Researcher: The target is a BON domain-containing protein from an Acidobacteriota bacterium.

Target sequence: MKNFRLYPLAYLITFRCYAASPVSGEQMPSIHKRDSVKLDKLQRVVVEAAIRVTCGKFGWNLHAVNVQTVRISAVVIGACKAGTIVDALKTSAERRLRQTDCWTSQYSPWSERDSKRNLWTPAGVRGAIDQLTK

Starting nanobody, numbered sequentially: QVQLQESGGGLVQAGGSLRLSCAASGTIDRIYYMGWYRQAPGKEREFVAAITIEGDTSYADSVKGRFTISRDNAKNTVYLQMNSLKPEDTAVYYCAVVAFPRGGNYAYEYWGQGTQVTVSS

Co-folded model of the target and the binder:
Amino acid sequence: MKNFRLYPLAYLITFRCYAASPVSGEQMPSIHKRDSVKLDKLQRVVVEAAIRVTCGKFGWNLHAVNVQTVRISAVVIGACKAGTIVDALKTSAERRLRQTDCWTSQYSPWSERDSKRNLWTPAGVRGAIDQLTK
Amino acid sequence: QVQLQESGGGLVQAGGSLRLSCAASGTIDRIYYMGWYRQAPGKEREFVAAITIEGDTSYADSVKGRFTISRDNAKNTVYLQMNSLKPEDTAVYYCAVVAFPRGGNYAYEYWGQGTQVTVSS
């Protein structure tokens, strides 16, 4: 069967913590510089919990999740656009970090960039799951 | 099903102490964290403290140094020791747990019914 699926079998979603740019020669004043964000142990627990709660709330099948100190990746199945899923995951994780007082900065903990890879084949889905569970 | 039972609230004079308990029962596979929230009349519910199964903690700024969260893993129970109580601590205190129920792929947030804490001058 060809080309009749509206959405991929799954998405590989990755988003990252905010990273300060290394700058040589030109630099913002120190009063405007923000430190790179690294998730401590409690923050990683809270972020994973947020992703799992959110996927349950929206009926998205969560096949894998990996929360590291600066990178969050998930293999998610949902009948919607990948952008909708990544936005919900980032928003929900930030909200829960604030709700547990693990994040008190006025800024988002996340980089604005994210990665959304469509997984159209069972082999692609298995490969993505294996990548996250190594 | 997970059920939460809070206890230990009451009336206390300013400067006094109370110890809240919250026992979780039912079919629990894995706990992410347990914690306490509070709501004063006319205000939004606010975070007080949380603890993970491995003992990592977080506290609201307004309670740091006065409140201590702890847990008993064998009893699935979380405690909140509240010292140096102030009238501003007057609220209904709610226990919350984020956990997997047995056999589930998703985590859920469970809430107790709340216990009243009243701090008089």

Modeller: Every structure and binding effect here is computed, not measured.

Researcher: What does E54->G do in the nanobody's CDR2?

Modeller: The mutant is predicted to bind worse. Neither it nor the starting design has a reliable placement on the target, so contacts cannot say why.

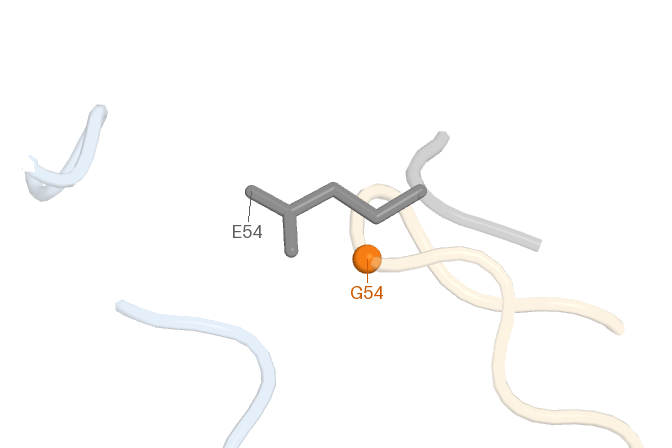
E54->G, with the old binder overlaid on the new pose and no target residue near enough to draw; close-ups show old side chains gray, new ones orange and target residues blue. Only one of the repeated predictions is pictured each time, with dashes for its possible hydrogen bonds; only those that persist from model to model count as bonds in the text.

Researcher: And Y33->K, in CDR1?

Modeller: It scores below the parent sequence. A flexible, positive side chain replaces an aromatic ring, but the pose stays too uncertain to link that to any contact.

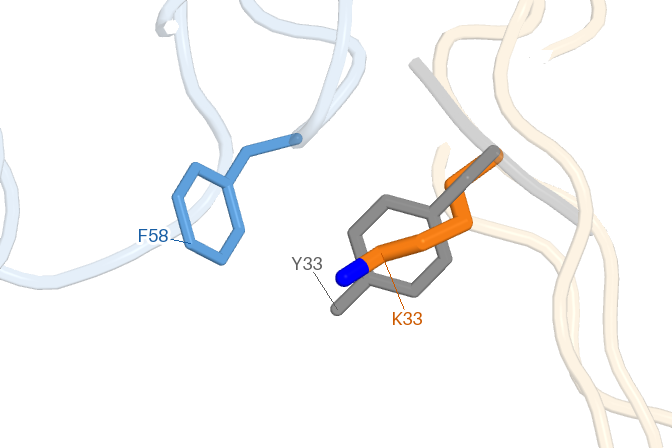
Y33->K with target F58, the old binder overlaid on the new pose.

Researcher: How about Y106->D, in CDR3?

Modeller: Computed binding goes down. Aspartate offers much less surface than tyrosine, though without a dependable pose that explanation is a guess. The starting design remains the parent sequence.

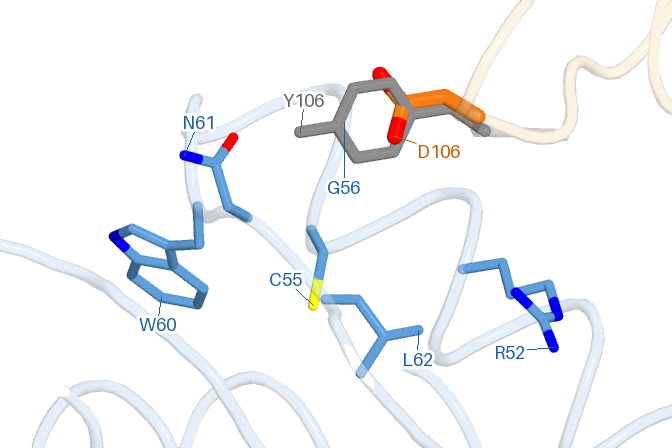
Y106->D with target R52, C55, G56, W60, N61 and L62.

Researcher: What about P101->L, in the same loop?

Modeller: This mutant is predicted to bind better and becomes the parent sequence. The nanobody now settles into a defined pose, although its L101 makes no consistent contact with the target. Removing proline's backbone restriction may let CDR3 take a more suitable shape.

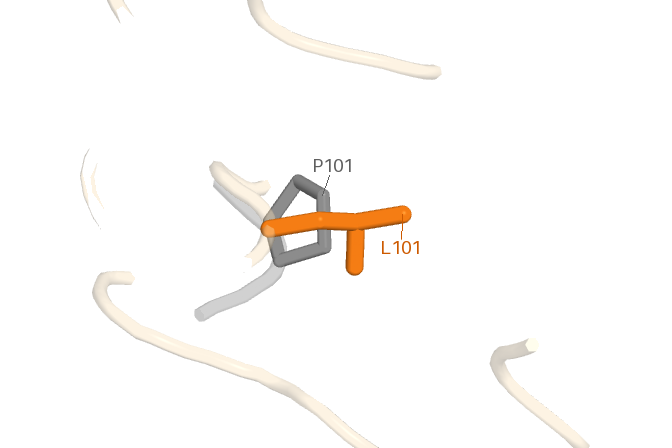
P101->L, with no target residue near enough to draw.

Researcher: What happens with A107->L, further along CDR3?

Modeller: Computed binding falls sharply. The binder's A107 rests against target R52, and with leucine the pose becomes uncertain. There is probably little room beside that target helix for a larger side chain.

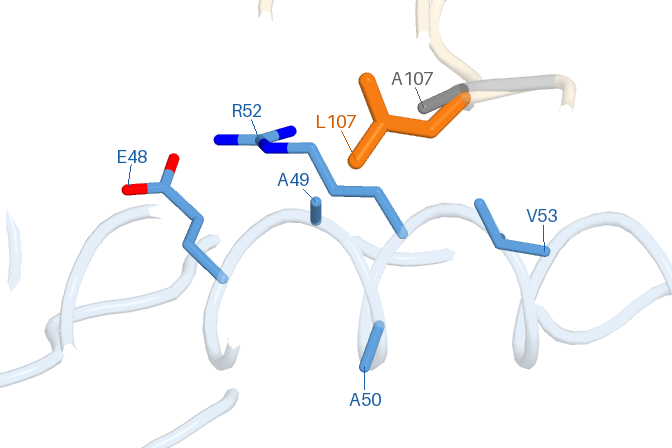
A107->L overlaid on the earlier pose, with target E48, A49, A50, R52 and V53.

Researcher: And Y32->F/A107->E, spanning CDR1 and CDR3?

Modeller: The pair scores far below the parent sequence, and no reliable pose remains. The binder's Y32 lies against target V45, E48, A49 and R52, hydrogen-bonding to E48 and R52. Phenylalanine lacks the hydroxyl for such bonds, while glutamate may crowd position 107 despite the attractive charge of target R52. Either mutation, or both, could be responsible.

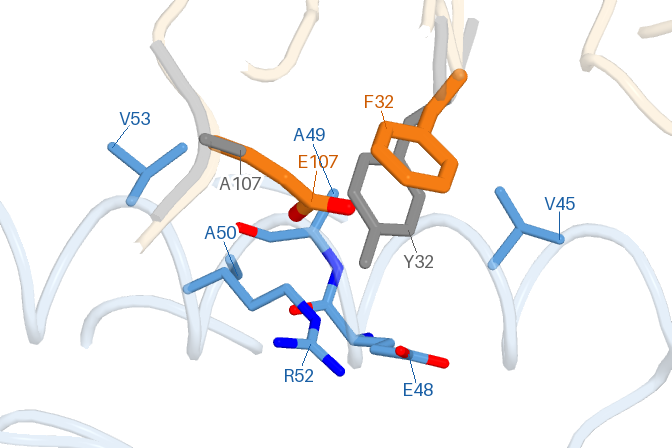
Y32->F/A107->E overlaid on the earlier pose, with target V45, E48, A49, A50, R52 and V53.

Researcher: How does T52->V fare, in CDR2?

Modeller: It is predicted to bind far worse. The binder's T52 touches target V45, and the mutant has no clear placement. Valine is similar in size and should suit that nonpolar neighbour, so the contact doesn't explain the loss. Perhaps the threonine hydroxyl supports the loop's shape.

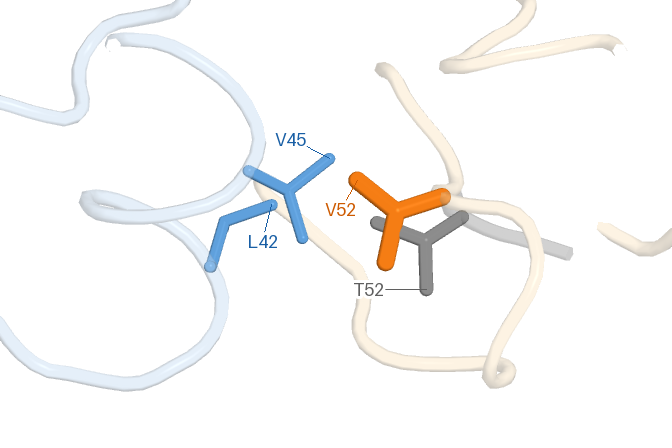
T52->V with target L42 and V45.

Researcher: What does N105->W do in CDR3?

Modeller: Computed binding drops steeply. The binder's N105 hydrogen-bonds through its backbone to target R52, and also bonds to the backbone of target L62. With tryptophan the pose is no longer dependable, which suggests a bulky ring cannot replace a compact amide here.

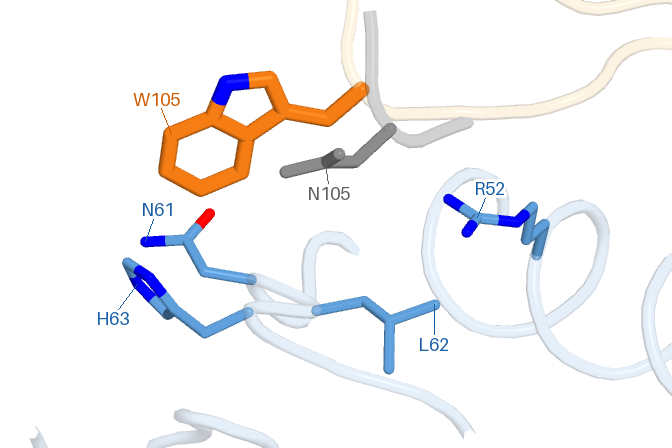
N105->W with target R52, N61, L62 and H63.

Researcher: And E54->D, in CDR2?

Modeller: That scores far below the parent sequence, which still carries only P101->L. The binder's E54 just grazes target K41, yet shortening it while keeping the charge leaves the pose uncertain. So faint a contact doesn't account for so large an effect.

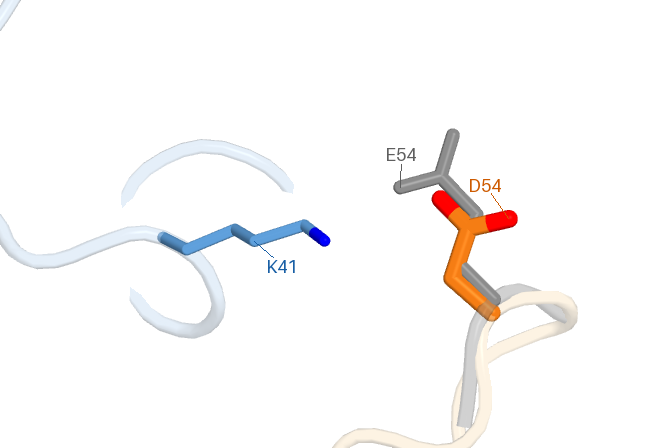
E54->D with target K41.

Researcher: What about E54->G/A99->V, in CDR2 and CDR3?

Modeller: Computed binding goes up, and both mutations are carried forward. The brush with target K41 disappears, and binder position 99 has no lasting target contact before or after. The binder's T52 now also reaches target L42, so the loops may have shifted. E54->G alone scored below the starting design, but that background lacked L101, and A99->V has no separate test, so neither can take the credit.

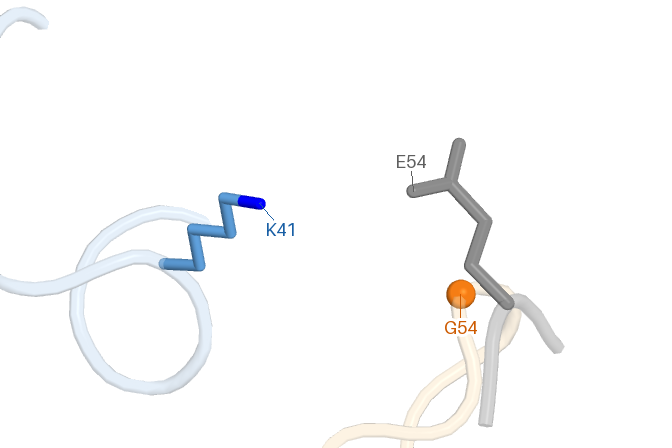
E54->G with target K41.

Researcher: How does I53->E do, in CDR2?

Modeller: It scores above the parent sequence and replaces it. Neither side chain keeps steady contact with the target, so the contacts offer no explanation. If the position faces water, glutamate may suit it better than hydrophobic isoleucine.

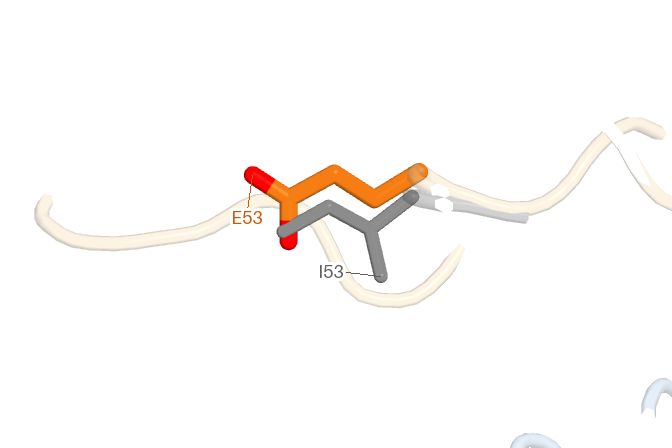
I53->E, with no target residue near enough to draw.

Researcher: And F100->P, in CDR3?

Modeller: The mutant is predicted to bind worse. The binder's F100 leans on target R52, and proline gives up that contact. The binder's Y32 also loses its packing and hydrogen bond with target E48, and its framework Y37 loses a bond to the backbone of target Q99. Proline may distort CDR3 enough to disturb these other contacts.

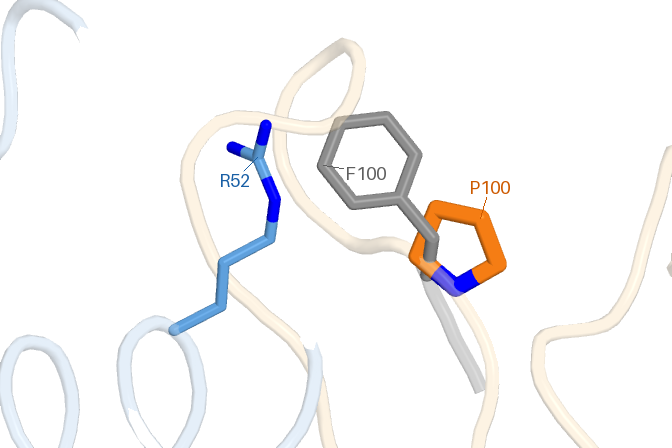
F100->P with target R52.

Researcher: What does F100->R do at that position?

Modeller: Computed binding rises greatly, and this becomes the parent sequence. The contacts don't explain it. Ring packing gives way to a positive charge close to the positive target R52, and the binder's Y32 again loses its hydrogen bond to target E48. Neither that bond nor an aromatic ring at binder position 100 therefore seems essential.

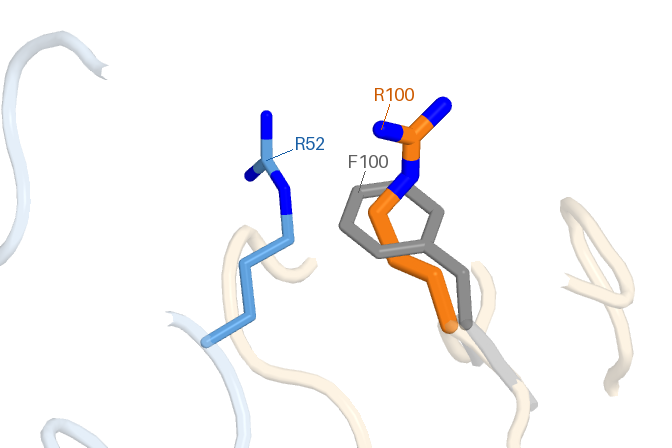
F100->R with target R52.

Researcher: How about S58->N, at the end of CDR2?

Modeller: It scores about level with the parent sequence, so serine stays. The binder's S58 hydrogen-bonds to the backbone of target T100, and asparagine reaches the backbone of both T100 and D101. However, the binder's framework F47 loses contact with target Q99, which may cancel the gain.

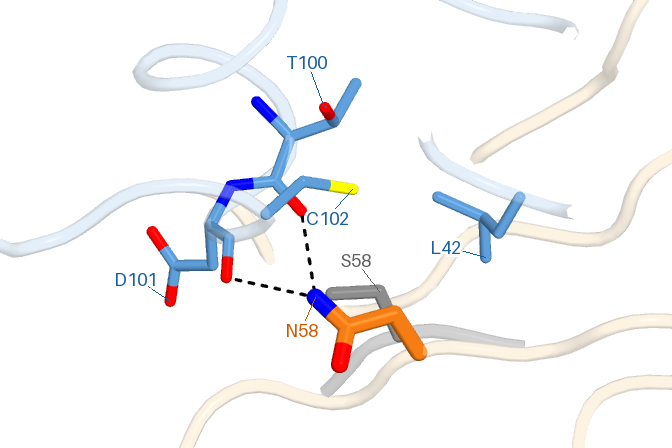
S58->N with target L42, T100, D101 and C102.

Researcher: And D56->E, also in CDR2?

Modeller: Computed binding is essentially unchanged, and aspartate is kept. Both acidic side chains lie against target K41 and L42, so the extra length appears to add nothing.

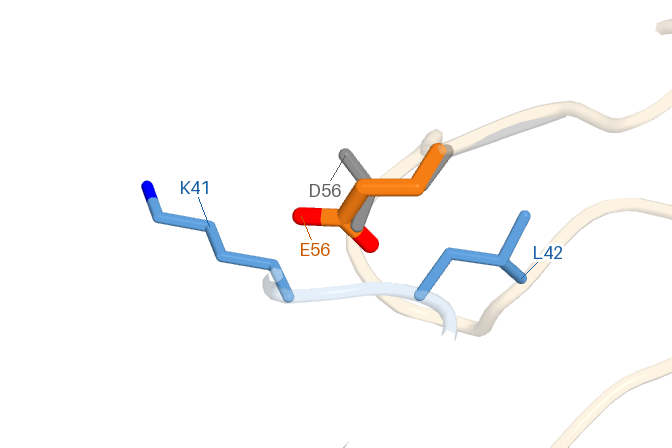
D56->E with target K41 and L42.

Researcher: Which design comes out best overall?

Modeller: The one carrying I53->E/E54->G/A99->V/F100->R/P101->L. It is predicted to bind far better than the starting design, with a confidently modelled interface.

Final sequence: QVQLQESGGGLVQAGGSLRLSCAASGTIDRIYYMGWYRQAPGKEREFVAAITEGGDTSYADSVKGRFTISRDNAKNTVYLQMNSLKPEDTAVYYCAVVVRLRGGNYAYEYWGQGTQVTVSS

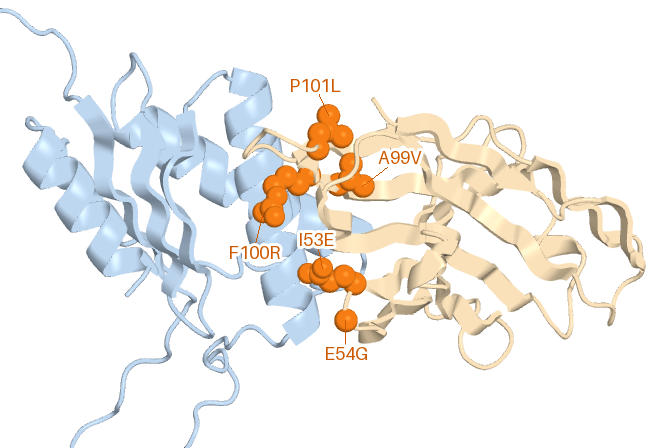
The whole final complex, with the target pale blue, the binder pale orange and side chains that differ from the start as orange spheres.

Researcher: What does this target want from a binder?

Modeller: The predictions favor aromatic side chains on its helices and the adjoining loop. Binder Y32 covers target V45, E48, A49 and R52, and hydrogen-bonds to R52. Binder Y33 covers target V46, R96 and T100, and bonds to R96. Binder Y106 lies on target C55, G56 and W60, bonding to N61 and the W60 backbone.

Complementary charges accompany them, with salt bridges from binder R30 to target E48 and from binder E109 to target R96. In the framework, binder Y37 bonds to the backbone of target Q99, while F47 rests on target Q99, T100 and D101.

Elsewhere the predictions favor compact residues: alanine at binder position 107 against target R52, asparagine at 105 by target L62, and threonine at 52 against target L42 and V45. Binder position 58 accepts serine or asparagine, and 56 accepts either acid.

They argue against bulk at binder positions 105 and 107, valine at 52, aspartate at 54, and proline at 100 or 101. They favor arginine at 100, leucine at 101 and glutamate at 53 even though none adds an evident attractive contact, so loop residues that don't grip the target deserve attention too.